# Designing a helical minibinder for a WapI family immunity protein

The surface this binder covers, on a WapI family immunity protein from Gammaproteobacteria, combines tryptophans set in strands with loops rich in glutamate. An arginine and a tyrosine also sit in those loops. The 82-residue minibinder lays two helices across the patch.

Target sequence: MHNMQIVKIGLNSEFLKLEIPSEFSSEGWAQISAEINTNNFHGNISPWIEDADVYNFFNSLEELYKSLKGTASFEPREEQFTFKLEAKSGGHIEVAGAAWSEACYGSKLEFCFLLDQTFLSEPLKRLELLVSQLKANA

Starting binder: SFRRQVSDLAERYRHVKQRLSRAQAYADSLERQLAAAAGGSRRVRQRLERQLRRAQKFIRLYQRRLRRIADRFEEVMAEHAQ

This is the structural model for those sequences.
């Protein structure tokens, strides 16, 4: 009976999607669902992340959205699913990252796609809600 | 509850221990491949060395995580005894 928040970046056939529980373990860890779909490639993995990974990504995404400069990064220490959003000219955002079939080794899917900065508002709102829930549940 | 805390900690301990064991086995395999590649292609040896460094990084991470879980277990036991 875990409440899950869905953070989706991108749309249609080019997106990544995180399903993140609003409650982490007492050590600050949670297993999430991470889905990547791009250019005839699809991956779905269940990495473990730390609550700080959510806070750090939210803070950097908020800054990226407000300034339209720099990068926002999701970089859990296990590196099973990582990505960065980088501001480009013309209001474009480049999403680039990697998904490993296992945390230490295995198959690697590297991905890259573009989106318009206007599509960042929804995932930012979902992350903001998630951060609020994580703090209330801590 | 105390029982749920202990159960959750035990489950996470087993999970991290499995990942550590897999990383150690992978590192052992890479060391054997490096030994077999002695005097061979530099490109192959450099690739294996990068993979080995990555495996060793995760071995250290998992060892630290196991220590944190063990510490947390001791804290939970001490709180329950009060």
């Amino acid at each position: 009976m875990h409440n899950m928040q869905i953070v989706k970046i991108g749309l249609n056939s080019e997106f990544l999607k995180l399903e993140i529980p609003s409650e982490f373990s007492s050590e600050g860890w949670a297993q999430i669902s991470a889905e990547i779909n791009t250019n005839n490639f699809h991956g779905n993995i269940s990495p473990w992340i730390e609550d700080a990974d959510v806070y750090n990504f939210f803070n950097s995404l908020e800054e990226l959205y407000k300034s339209l400069k720099g990068t926002a990064s999701f970089e859990p220490r296990e590196e099973q699913f990582t990505f960065k959003l980088e501001a480009k000219s013309g209001g474009h955002i480049e999403v680039a990252g990697a998904a490993w079939s296992e945390a230490c080794y295995g198959s690697k899917l590297e991905f890259c796609f573009l989106l318009d900065q206007t599509f960042l508002s929804e995932p930012l709102k979902r992350l903001e809600l998630l951060v609020s829930q994580l703090k209330a549940n801590a | 509850s105390f029982r749920r805390q202990v159960s959750d900690l035990a489950e996470r301990y087993r999970h991290v221990k499995q990942r550590l064991s897999r990383a150690q086995a992978y590192a052992d395999s890479l060391e054997r491949q490096l030994a077999a590649a002695a005097g061979g292609s530099r490109r192959v040896r450099q690739r294996l060395e990068r993979q080995l460094r990555r495996a060793q990084k995760f071995i250290r991470l998992y060892q630290r995580r196991l220590r944190r879980i063990a510490d947390r277990f001791e804290e939970v036991m001490a709180e329950h005894a009060q």

Every structure and binding outcome here comes from computational prediction, with no assay behind it. Each mutant is made from, and compared with, the best design so far, called the incumbent. Swaps are always in the binder, and target residues are marked as such.

## R54F/Y62I/R72F

All three swaps lie in helix 2. R54 forms a salt bridge with target E79 and rests on target W100, Y62 hydrogen-bonds to target E78, and R72 grazes target S26 and E27. Provided these swaps are present, the binder's predicted hold loosens sharply. No reliable pose emerges. Replacing polar groups with hydrophobic ones beside glutamates is a plausible cause, though the swaps cannot be separated here.

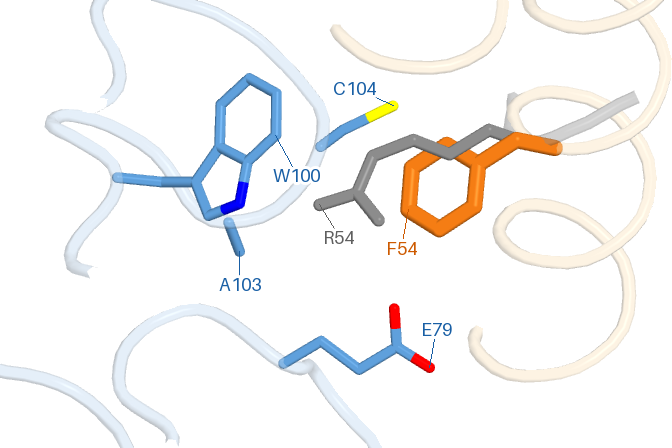
R54F, overlaid on the earlier pose, near target E79, W100, A103 and C104, with old side chains gray, new ones orange and target residues blue in all close-ups. Dashes in these pictures mark polar contacts in a single prediction; the discussion ignores those that don't recur across predictions.

## L9R/L61Q

L9 in helix 1 brushes target E27, while L61 in helix 2 lies against target R77 and E78. The predicted effect on binding, judged against the incumbent, is a reduction. The mutant's placement is uncertain, so its contacts cannot be read. Losing leucine's packing at 61 may matter, but L9R could also be responsible.

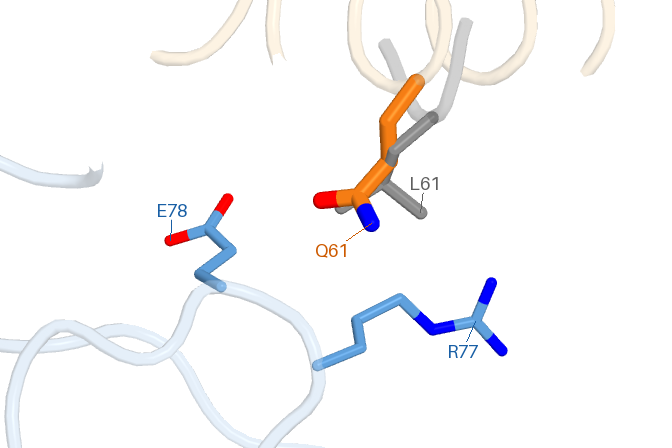
L61Q beside target R77 and E78.

## R54Q

This swap changes only the arginine that reaches target E79 and W100. With R54Q, predicted binding weakens. Again no dependable pose forms. Glutamine is shorter and uncharged, and phenylalanine also lacks the charge, so the position probably needs a long, positive side chain.

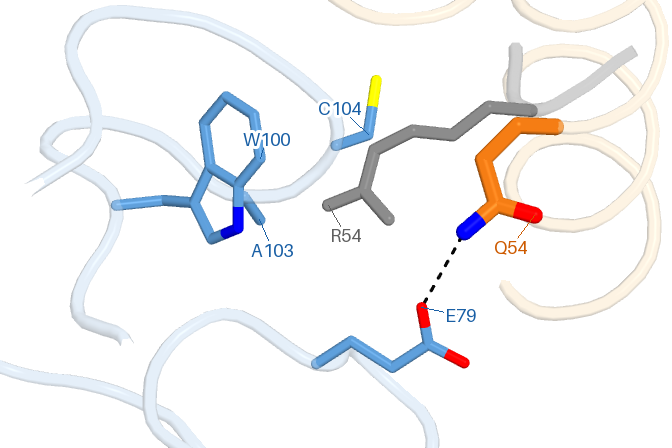
R54Q with target E79, W100, A103 and C104.

## R22K/K57R

R22 in helix 1 leans on target Y105, and K57 in helix 2 pairs with target E79. The modelled interaction keeps about the strength of the incumbent, which stays. Both contacts survive, presumably because lysine and arginine offer similar charge and reach.

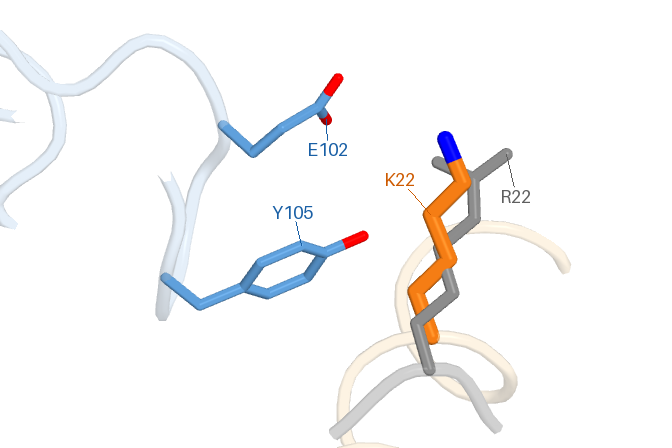
R22K near target E102 and Y105.

## F58H

F58 in helix 2 sits against target E78, E79 and C104. In the model, F58H appears to improve binding, and the mutant becomes the incumbent. Histidine stays against target C104 and hydrogen-bonds to the backbone of target E78 and A103. R54 also bonds to the target A103 backbone, while R65 loses its salt bridge to target E78. A ring with polar nitrogens likely suits these exposed backbone groups better than a purely hydrocarbon one.

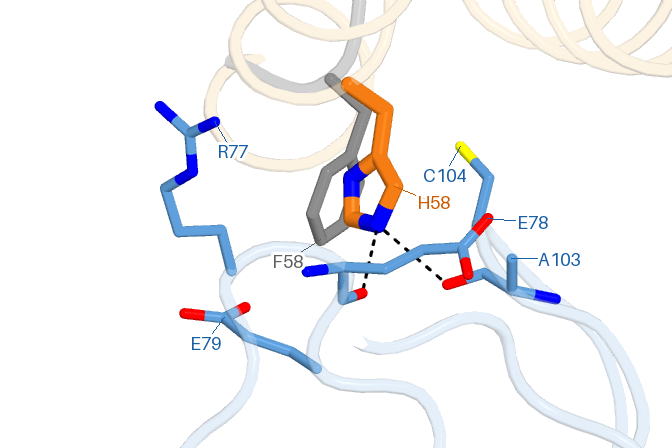
F58H among target R77, E78, E79, A103 and C104.

## D28A/R65D

D28 in helix 1 has no lasting target contact. R65 in helix 2 touches target W29 and pairs with target E50, but in the starting design it also lies close to the positive target R77. With both swaps present, the predicted hold tightens, and both are carried forward.

D65 forms a salt bridge with target R77, suggesting that reversing the charge turns an awkward neighbor into a partner. Helix 1 contacts shift too: R4 pairs with target E23, D8 engages target S25 and S26, and R12 lets go of target S25 and E27.

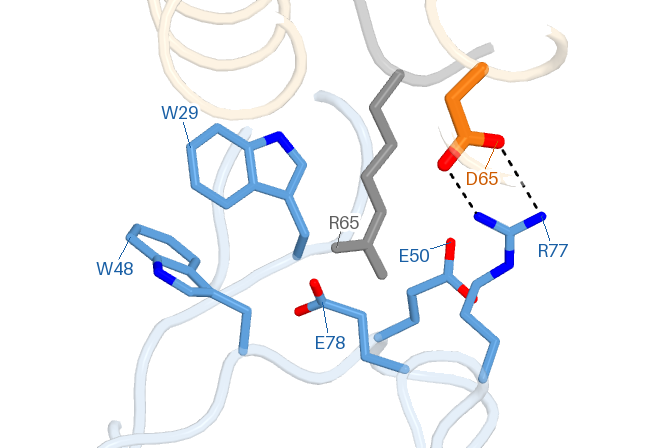
R65D with target W29, W48, E50, R77 and E78.

## A37L

A37 in helix 1 makes no steady contact with the target. The computed effect on binding is neutral, so alanine stays. Leucine finds no partner either, which probably leaves its extra bulk nothing to contribute.

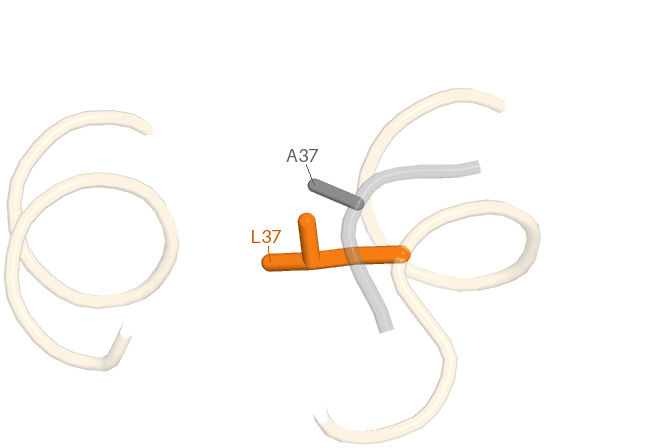
A37L, with no target residue close enough to draw.

## R67E

R67 in helix 2 also lacks a regular partner. With R67E, predicted binding holds steady, and the swap is dropped. Glutamate stays clear of the target, though R19 picks up a contact with target A103. Charge seems to matter little at this position.

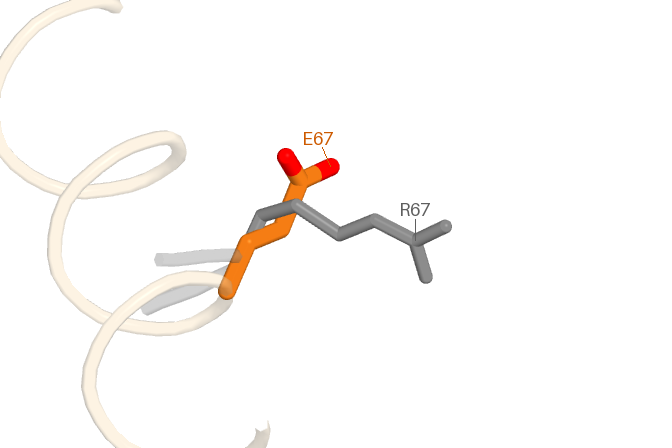
R67E, with no target residue in range.

## R72Y

In the incumbent, R72 of helix 2 forms a salt bridge with target E27. The mutant's modelled interaction loses strength, so arginine stays. Tyrosine lies against the glutamate without offsetting its charge. D8 also ends up near that like-charged residue and loses a hydrogen bond to target S26. Target E27 probably favors a positive partner here, which also fits the earlier mutant containing R72F.

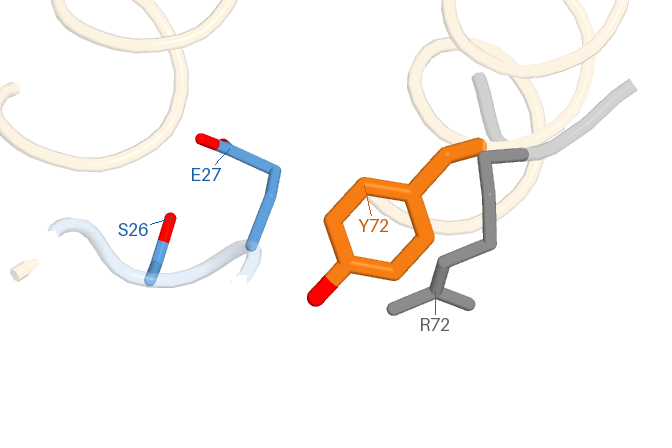
R72Y beside target S26 and E27.

## R64K

R64 in helix 2 sits near the like-charged target R77. In the prediction, R64K appears to have no real effect on binding, and it is not kept. Lysine makes no lasting target contact, so the repulsion it avoids was probably mild.

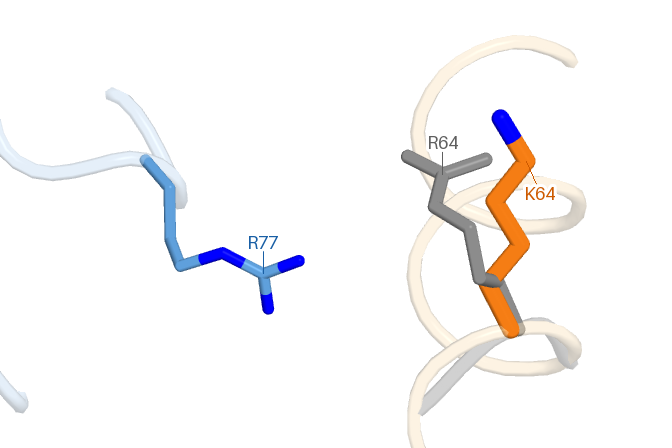
R64K near target R77.

## R22F/A23V/Y62E

In helix 1, R22 now only skims target Y105, and A23 skims target C104. Y62 packs and hydrogen-bonds against target E78. With these swaps in place, the predicted hold loosens, and none is kept.

F22 settles on target Y105 and V23 remains marginal, but E62 puts a negative charge beside target E78. R54 and H58 also lose hydrogen bonds to the target backbone. Y62E is the likeliest cause, although it is not tested alone. Like Y62I, it removes the ring and hydroxyl that serve this glutamate.

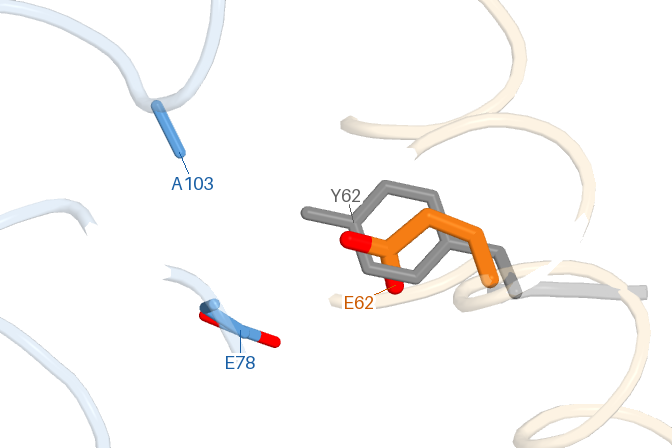
Y62E with target E78 and A103.

## R12K

R12 in helix 1 rests on target W29. The predicted effect against the incumbent is neutral, and arginine stays. Lysine covers the same ring, suggesting that the hydrocarbon stem matters more than the exact tip.

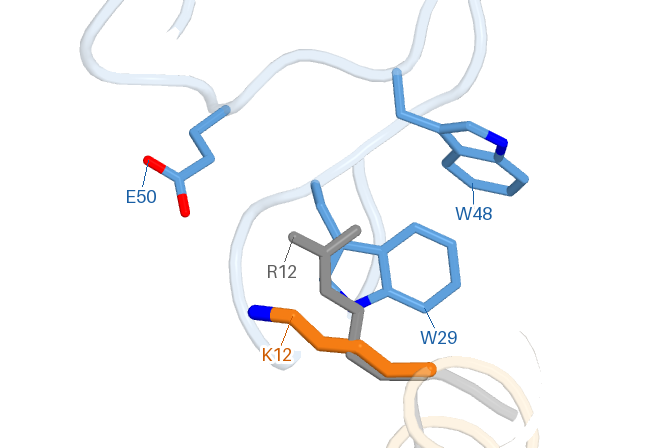
R12K near target W29, W48 and E50.

## R12D/Y26F/Q51K

R12 lies on target W29, Y26 of helix 1 lies on target Y105, and Q51 of helix 2 has no steady partner. With these swaps, predicted binding weakens greatly, and the incumbent stands.

D12 still touches target W29 and hydrogen-bonds to target S25, F26 keeps its packing, and K51 stays unengaged. Elsewhere, D8, R54 and H58 lose hydrogen bonds to the target. A short acid near target E27 and E50 may be unfavorable, but the contacts neither single out one swap nor fully explain the size of the drop.

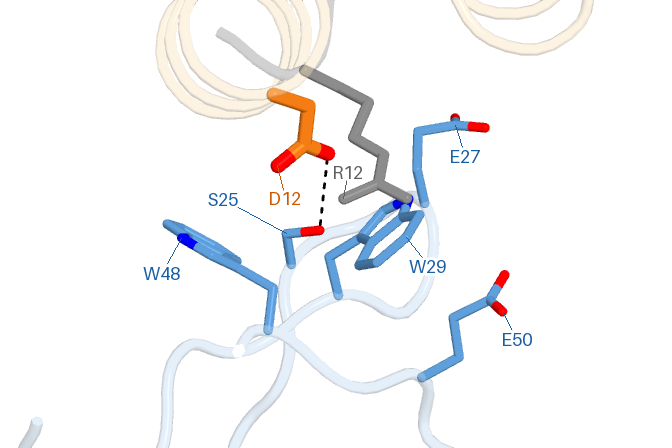
R12D with target S25, E27, W29, W48 and E50.

## R22L

R22 has only a glancing contact with target Y105. The computed interaction keeps the incumbent's strength, and the swap is dropped. Leucine makes no steady contact at all, so this position seems to contribute little.

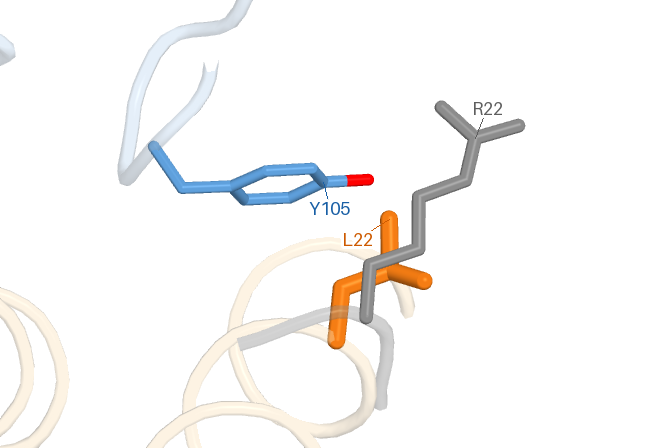
R22L beside target Y105.

## R12M

This swap again replaces the arginine lying on target W29. In the model, R12M appears to leave binding about the same, so it is not adopted here. Methionine packs against target E27 and W29, and R4 gains a hydrogen bond to the target F24 backbone. A long, flexible side chain evidently serves without a positive charge.

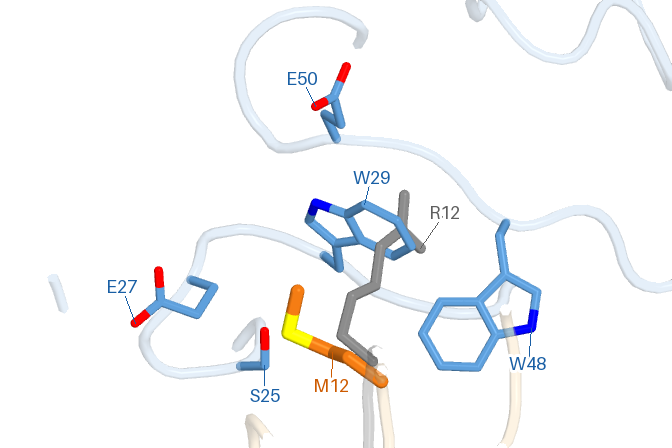
R12M among target S25, E27, W29, W48 and E50.

## A28D

A28 has no lasting target contact, and this swap restores the starting residue. With aspartate present, the predicted hold stays about the same, so alanine remains. D28 finds no partner either. This points to R65D as the source of the earlier D28A/R65D gain.

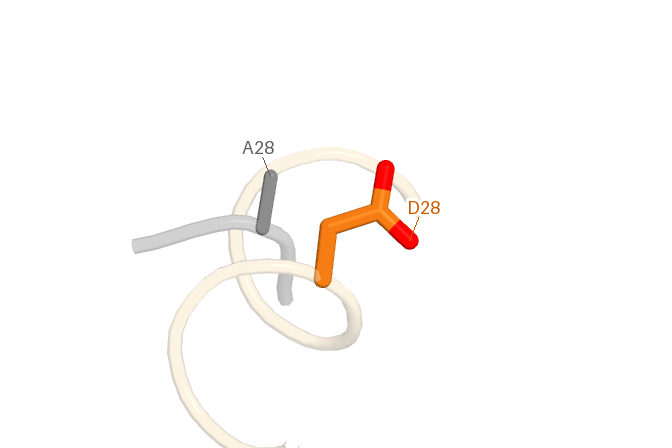
A28D, with no target residue near enough to show.

## R12M/Q18H/R68Y

R12 rests on target W29, Q18 in helix 1 is unengaged, and R68 in helix 2 lies near the like-charged target R77. The predicted effect on binding is an improvement, and all three swaps enter the incumbent.

Y68 hydrogen-bonds to target E27, M12 packs against target E27 and W29, and H18 has no steady contact. H15 gains a hydrogen bond to target E78 and R19 to target Q80, while H58 loses its bond to the target A103 backbone. Since R12M alone is neutral, trading repulsion for a hydrogen bond at 68 is a plausible explanation, but no mutant isolates it.

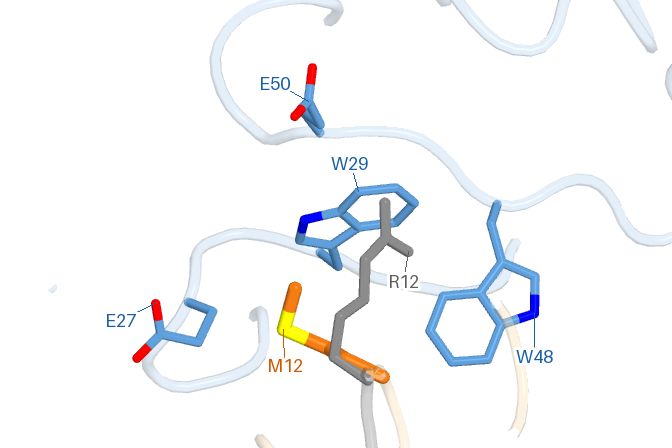
R12M with target E27, W29, W48 and E50.

## M12L/R19S/R22M

These swaps all lie in helix 1. M12 touches target E27 and W29, and R19 pairs with target E78 while contacting target Q80 and A103. R22 now pairs with target E102 and hydrogen-bonds to target Y105. With the three swaps, predicted binding holds steady, and the incumbent stays.

L12 packs against target W29 and W48, M22 rests on target Y105, and S19 loses touch with the target. A23 and Y26 gain contact with target C104, and H58 regains its bond to the target A103 backbone. These gains may offset the lost salt bridges.

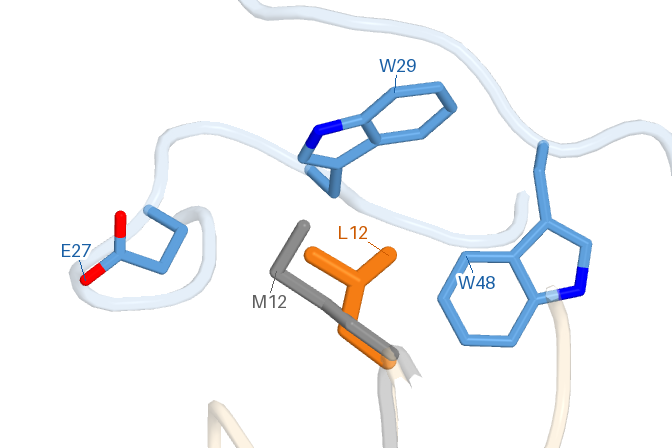
M12L near target E27, W29 and W48.

## H15A/R19L

H15 in helix 1 lies on target W48 and hydrogen-bonds to target E78, which R19 also engages. The mutant's modelled interaction loses strength, and neither swap is kept. A15 still touches target W48, while L19 only grazes target W48 and E78. Because the mutant containing R19S tolerates losing the arginine, the cost probably comes from removing histidine or from depriving target E78 of both partners at once.

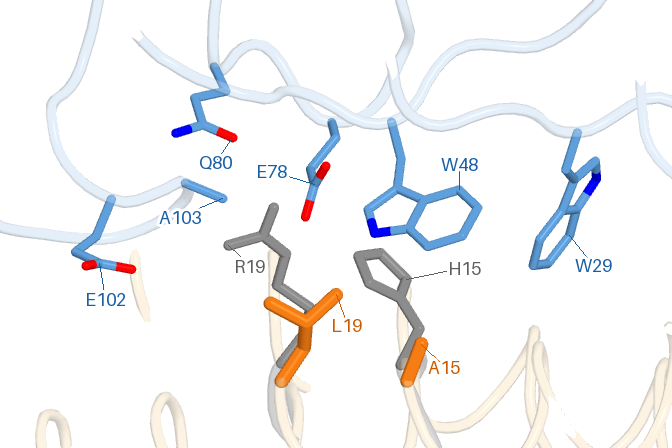
H15A and R19L with target W29, W48, E78, Q80, E102 and A103.

## The resulting design

The best design overall carries R12M/Q18H/D28A/F58H/R65D/R68Y. It is predicted to bind far better than the starting design, with a confidently modelled interface.

Final binder: SFRRQVSDLAEMYRHVKHRLSRAQAYAASLERQLAAAAGGSRRVRQRLERQLRRAQKHIRLYQRDLRYIADRFEEVMAEHAQ

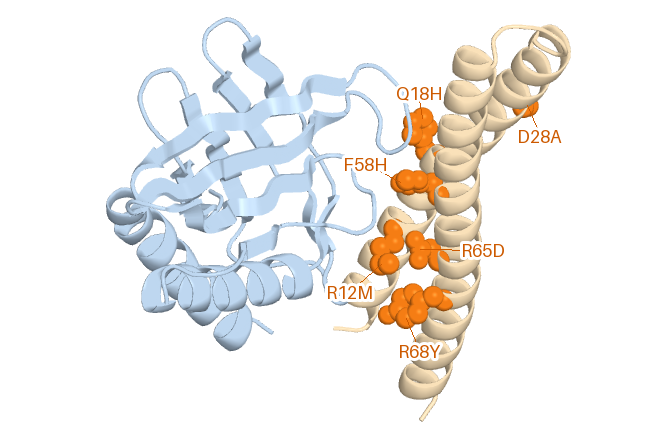
The whole final complex, with the target pale blue, the binder pale orange and the side chains that differ from the start as orange spheres.

## What this target wants from a binder

The predictions favor a polar interface matched to the target's loops. The clearest preferences lie in helix 2: arginine at 54 for target E79 and W100, histidine at 58 for the backbone around target E78, aspartate at 65 for target R77, and arginine at 72 for target E27. Evidence from combined swaps also supports tyrosine at 62 for target E78, tyrosine at 68 for target E27, and leucine at 61 against target R77.

On helix 1, the predictions favor a side chain with a substantial hydrocarbon portion at 12, over target W29, and keeping histidine at 15, between target W48 and E78. Position 22 is permissive, as are the noncontacting positions 28, 37 and 67.

The changes to avoid, on these predictions, are neutralizing 54 or 72, restoring arginine at 65, and stripping the polar groups from 15 and 19 together. Acids at 12 or 62, close to the target's own glutamates, also look risky, though both are tested only alongside other swaps.